# Questions at an Interface: A Nanobody against a LytTR-Family Protein

The target is a putative LytTR family DNA-binding protein from Flavihumibacter petaseus, of which this sequence may be one domain: MENETIMQIDQIWVRKRGSLIPVPVMAIQYISVVNQHCMIHAGEFTLQVRYNLGTLQEWLPNDVFFRVHRKYVVNAKFVTTLRRNSVNIGEMQFPLSRANRRRLFEVLSQNRIGRRRRKASKPGLGA

The starting binder is a nanobody; both chains are numbered sequentially from their first residue: QVQLVESGGGVVQPGRSLRLSCAASGSTDGIFFMGWYRQAPGKQRELVASIYVRNGSTNYADSVKGRFTISRDNSKNTMYLQMNSLKPEDTAVYYCYAFGSSSGSGSSNSAGQYWGQGTQVTVSS

The binding effects described here are plausible, but they and the structures behind them are computed, not measured.

## 1. Q113F

Problem: Q113 sits in the binder's CDR3. What happens if its polar amide becomes an aromatic ring?

Solution: Q113F is a poorer predicted binder, so the starting design remains the working design. There, binder Q113 hydrogen-bonds to target Q11 and rests against target P22. Phenylalanine cannot make that hydrogen bond, which may be part of the cost, but the model gives no trustworthy placement for the new ring.

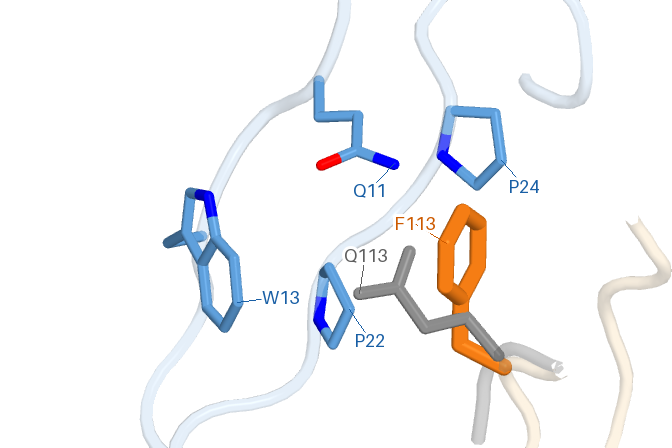
Q113F laid onto the earlier design's pose, with the old side chain gray, the new one orange and target residues Q11, W13, P22 and P24 blue. These views use one predicted model apiece and draw its polar contacts as dashes; the text follows the consensus of the predictions, so the two can differ.

## 2. F33H/Y52W

Problem: F33 is in CDR1 and Y52 in CDR2. Can histidine and tryptophan take their places?

Solution: F33H/Y52W is predicted to bind far more weakly, and the working design stands. Binder F33 lies against target P24, M26 and A27, while Y52 touches M26, A27 and F78 and hydrogen-bonds to the backbone of M26. Histidine's greater polarity may suit that greasy patch poorly. This is only an inference, since the modelled pose is unreliable and the two edits are not separated.

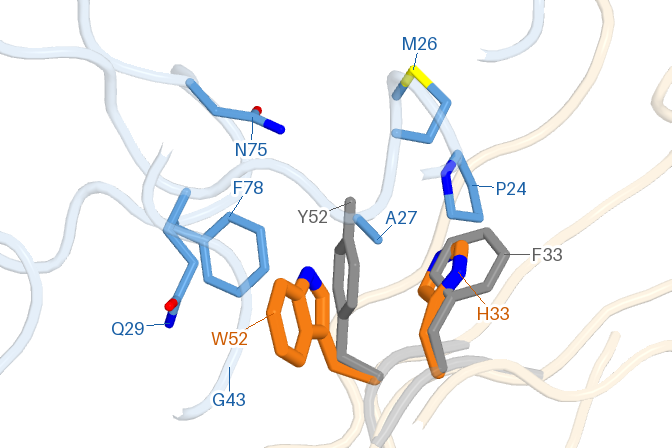
F33H and Y52W laid onto the earlier design's pose, near target residues P24, M26, A27, Q29, G43, N75 and F78.

## 3. F32L/Y52F

Problem: F32, in CDR1, shrinks to leucine, and Y52 loses only its hydroxyl. Does the interface tolerate both?

Solution: Computed binding goes down, and the edit is dropped. Binder F32 had covered target A27, A42, G43 and F45; L32 keeps only A42 and G43. F52 retains F78 but loses M26, A27 and the hydrogen bond to M26's backbone. Less aromatic surface and a missing hydroxyl probably both matter, though the binder also shifts and the shares cannot be divided.

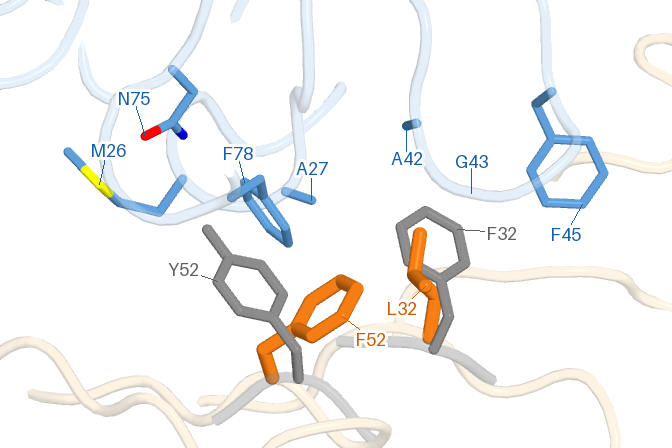
F32L and Y52F beside target residues M26, A27, A42, G43, F45, N75 and F78.

## 4. T58V/N59F

Problem: T58 and N59 are neighbors in CDR2. What do two more hydrophobic side chains do here?

Solution: Predicted binding is essentially unchanged, so the working design is kept. Position 58 has only a marginal contact with target K77 before and after. N59 touches target M26 and K77; F59 keeps M26 and gives up K77. The extra hydrophobic surface seems to find little new to cover.

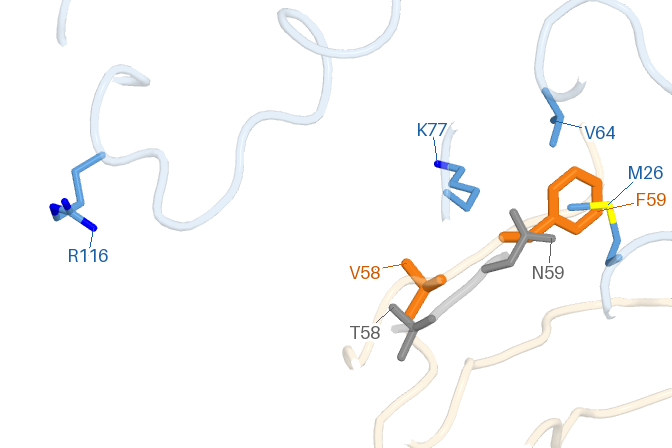
T58V and N59F near target residues M26, V64, K77 and R116.

## 5. F99W

Problem: F99 is in CDR3. Is a larger aromatic, with a polar NH in its ring system, an improvement?

Solution: F99W is a better predicted binder and becomes the working design. F99 had met target P22, V23 and P24. W99 still covers V23 and P24, reaches A27, A42 and F45 as well, and its side chain hydrogen-bonds to the backbone of P22. Tryptophan's size and its NH are the likely reasons. Nearby, binder F32 trades A42 and F45 for Q29 and F78.

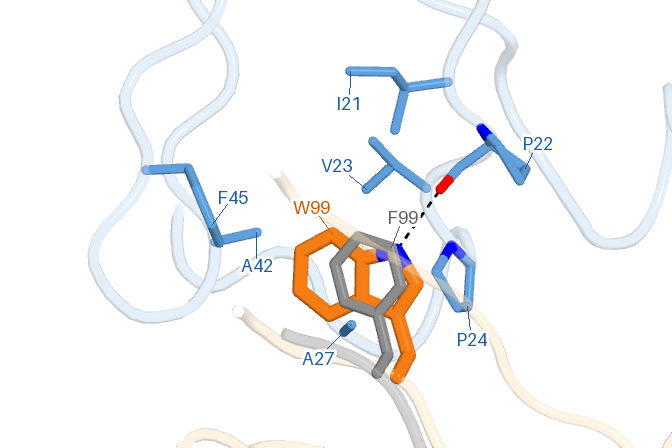
F99W among target residues I21, P22, V23, P24, A27, A42 and F45.

## 6. Y52F/N109D

Problem: Y52 again loses its hydroxyl, while N109 in CDR3 gains a negative charge. Target K16 is positive. What is the net effect?

Solution: The pair is predicted to bind worse, and W99 alone is carried on. D109 does form a salt bridge with target K16, where N109 had used its backbone to hydrogen-bond. But Y52 had hydrogen bonds to target N75 and the backbone of M26, and F52 has neither. Those losses may outweigh the new charge pair, although the pose also moves.

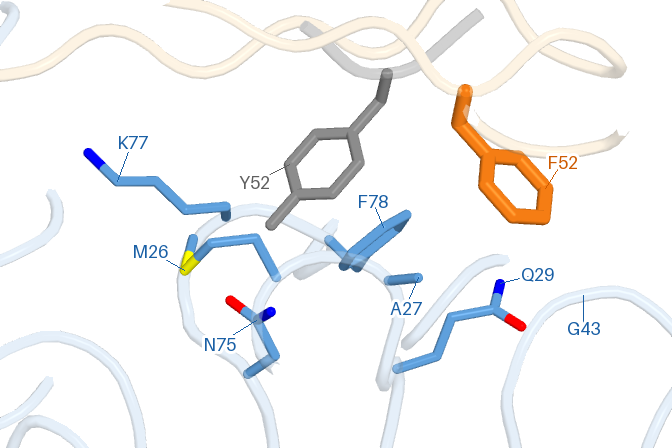
Y52F beside target residues M26, A27, Q29, G43, N75, K77 and F78.

## 7. Q113F

Problem: The first edit returns, now alongside W99. Does the new neighbor in CDR3 change the answer?

Solution: Q113F is a far poorer predicted binder, and Q113 stays. Its hydrogen bond to target Q11 and its contact with target P22 are again what the edit puts at risk. Once more the modelled placement of F113 cannot be relied on, so the contacts do not explain the size of the drop.

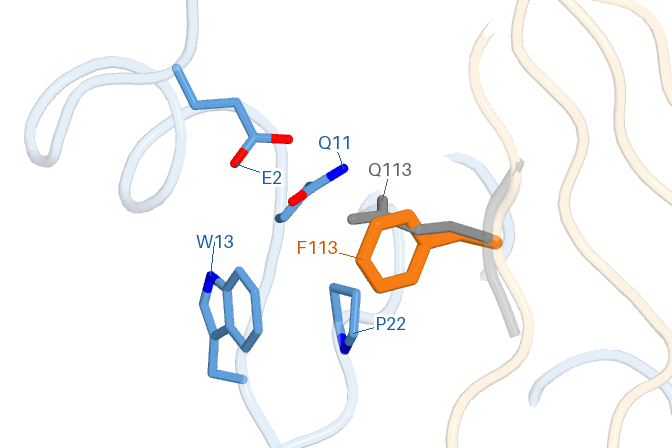
Q113F laid onto the earlier design's pose, near target residues E2, Q11, W13 and P22.

## 8. F32Y/R54N

Problem: F32 gains a hydroxyl, and R54 in CDR2 swaps its positive charge for a neutral amide. Does either site need what it had?

Solution: Binding is predicted to be weaker, so neither change is kept. R54 had formed a salt bridge with target E44; N54 holds no lasting contact with the target, as a neutral side chain cannot replace a charge pair. Y32 leaves target A27, Q29 and F78 for E44 and F45, keeping G43. The lost charge pair is a plausible cause, but not an isolated one.

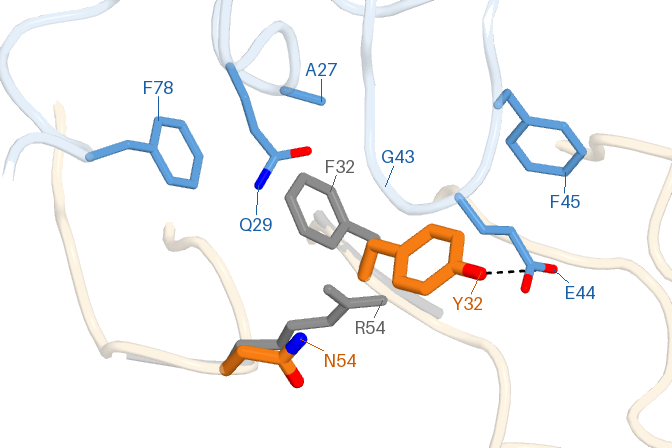
F32Y and R54N near target residues A27, Q29, G43, E44, F45 and F78.

## 9. Y97F

Problem: Y97 is in CDR3. What does removing its hydroxyl alone do?

Solution: Y97F is a poorer predicted binder, and the working design keeps Y97. Both side chains rest on target P24, so the direct contacts barely differ. Elsewhere, the backbone hydrogen bond from binder N109 to target K16 disappears. The contacts leave the result largely unexplained.

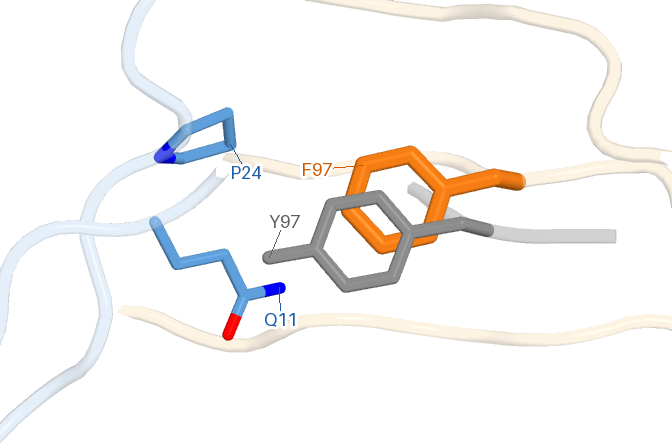
Y97F beside target residues Q11 and P24.

## 10. Y52D/N59D

Problem: Two negative charges enter CDR2, near the positive target residue K77. Is that attraction enough?

Solution: Computed binding goes down, and the edit goes no further. D59 gains a salt bridge with target K77 and still touches M26. D52, however, keeps only F78, losing Y52's hydrogen bonds to N75 and M26's backbone, and binder F32 loses A27, Q29 and F78. A small charged side chain is probably a poor stand-in for a broad aromatic one at position 52.

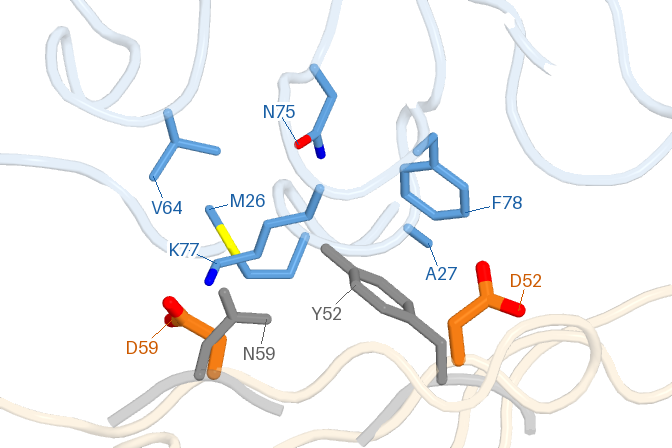
Y52D and N59D near target residues M26, A27, V64, N75, K77 and F78.

## 11. F33L/A111P

Problem: F33 in CDR1 becomes a smaller hydrophobic residue, and A111 in CDR3 becomes proline. How does the pair fare?

Solution: F33L/A111P is predicted to bind better, and both changes join W99 in the working design. Yet L33 touches the same target residues as F33 (P24, M26 and A27), and P111 the same as A111 (I21 and F45). The backbone hydrogen bond from N109 to target K16 is even lost. The contacts do not show why the pair helps, or which edit matters.

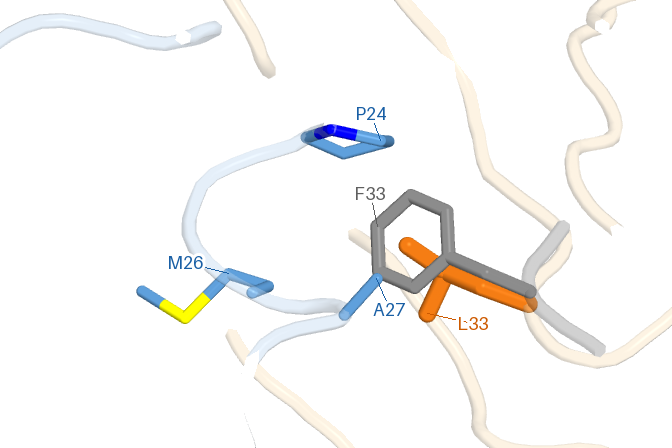
F33L against target residues P24, M26 and A27.

## 12. Y52F

Problem: Y52F is now tried alone. How much rests on one hydroxyl?

Solution: A great deal, it seems: the design is predicted to bind far worse, and Y52 is retained. Tyrosine's hydrogen bonds to target N75 and the backbone of M26 vanish, as do its contacts with M26 and K77, leaving F52 on F78. With no second edit to share the blame, the lost hydroxyl is the likely root of the drop.

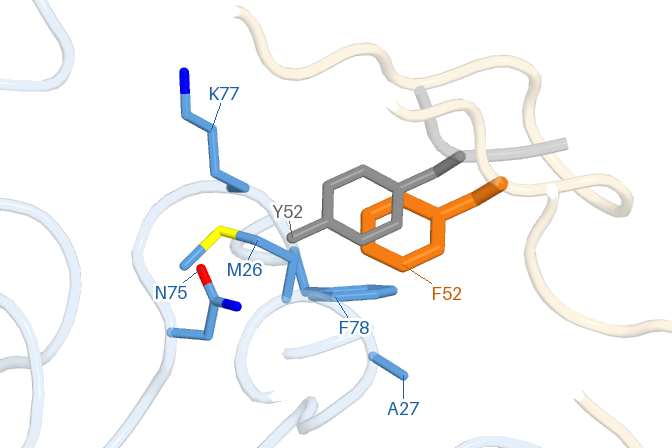
Y52F beside target residues M26, A27, N75, K77 and F78.

## 13. S101E/P111H

Problem: Two CDR3 positions change: S101 becomes acidic and P111 becomes histidine. Does the target welcome them?

Solution: This is a far poorer predicted binder, and the working design is unchanged. E101 hydrogen-bonds to the backbone of target E44, but its negative charge also lies close to E44's own. H111 keeps target I21 and loses F45. Repulsion between like charges may contribute, though the pose shifts and the edits came together.

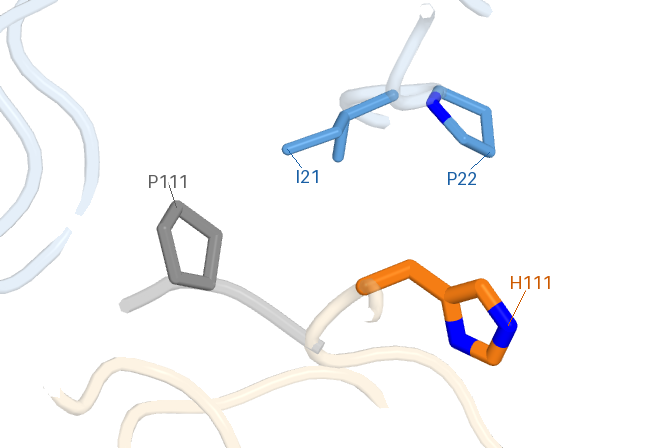
P111H, with the old binder laid onto the new pose, near target residues I21 and P22.

## 14. L33I

Problem: Isoleucine has the same atoms as leucine, branched differently. Does position 33 notice?

Solution: It does: L33I is predicted to bind more weakly, and L33 remains. Leucine touches target P24, M26 and A27, whereas isoleucine keeps only M26. Since size and polarity are nearly equal, side-chain shape is the probable difference.

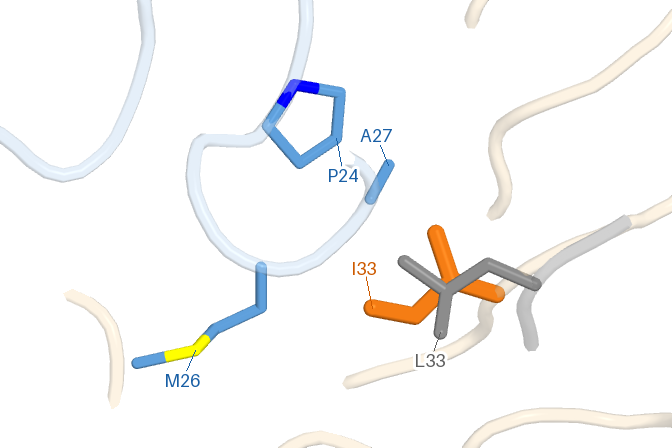
L33I against target residues P24, M26 and A27.

## 15. S50F/N55I

Problem: Two polar CDR2 residues turn hydrophobic. Does more greasy surface pay?

Solution: Computed binding falls, and S50 and N55 are kept. F50 does gain target P24 and M26, where S50 had little contact. But I55 rests on F78 and cannot replace N55's side-chain hydrogen bond to the backbone of K77, and binder L33 loses M26. The missing hydrogen bond may outweigh the added surface.

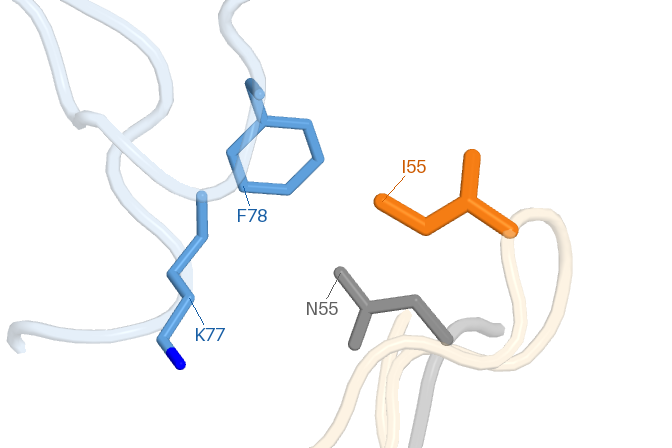
N55I near target residues K77 and F78.

## 16. S57E/Q113F

Problem: Q113F appears again, this time beside L33, W99 and P111, and with S57E in CDR2. What now?

Solution: S57E/Q113F is predicted to bind more tightly and becomes the working design. E57 lies against target K77, whose opposite charge should suit it. F113 gives up the hydrogen bond to Q11 but rests on Q11, P22 and P24. Binder Y37 gains a hydrogen bond to target D10, while Y97 loses its contacts with Q11 and P24. Whether S57E or the altered surroundings make F113 acceptable is not isolated.

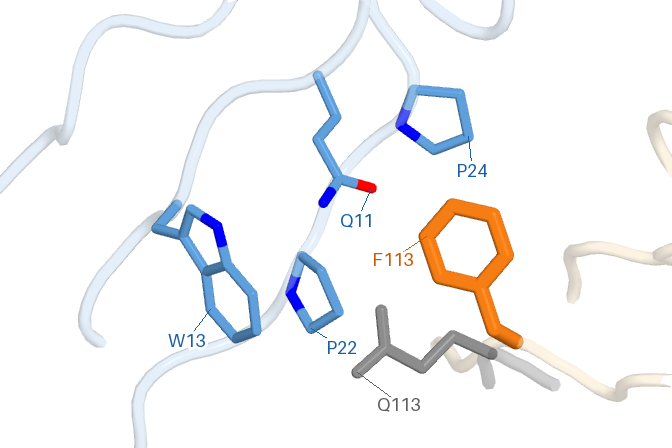
Q113F among target residues Q11, W13, P22 and P24.

## The final design

The last working design is the overall best. It carries F33L, S57E, F99W, A111P and Q113F, and is predicted to bind far more tightly than the starting nanobody: QVQLVESGGGVVQPGRSLRLSCAASGSTDGIFLMGWYRQAPGKQRELVASIYVRNGETNYADSVKGRFTISRDNSKNTMYLQMNSLKPEDTAVYYCYAWGSSSGSGSSNSPGFYWGQGTQVTVSS

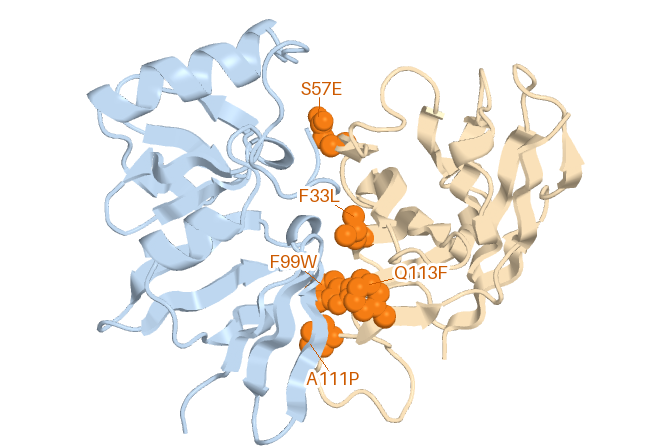
The whole final complex, with the target pale blue, the binder pale orange and the side chains that differ from the start shown as orange spheres.

## What this target wants from a binder

The predictions favor a hydrophobic center with well-placed polar groups around it. Position 52 is the clearest case: tyrosine serves target M26, N75 and F78, every replacement tried there lowers predicted binding, and losing the hydroxyl alone is costly. At 99, tryptophan is favored over phenylalanine, covering target V23, P24, A27 and A42 while hydrogen-bonding to P22's backbone.

Position 33 favors leucine over isoleucine; leucine's gain over phenylalanine came with A111P, so its own share is unknown. Phenylalanine at 32 looks preferable to leucine or tyrosine, but both were tested only with partners. Position 59 seems more tolerant.

Around the edge, charge and hydrogen bonding deserve care. The models favor keeping R54 opposite target E44 and N55 near K77, and suggest an acidic residue at 57 could suit K77. They advise caution with a negative charge at 101, close to E44. None of these four is isolated by a single edit. New salt bridges at 59 or 109 did not rescue designs that had lost Y52.

Finally, position 113 depends on context: phenylalanine lowers predicted binding in two earlier backgrounds, yet belongs to the best design. An edit that fails in one background may merit another look in a different one.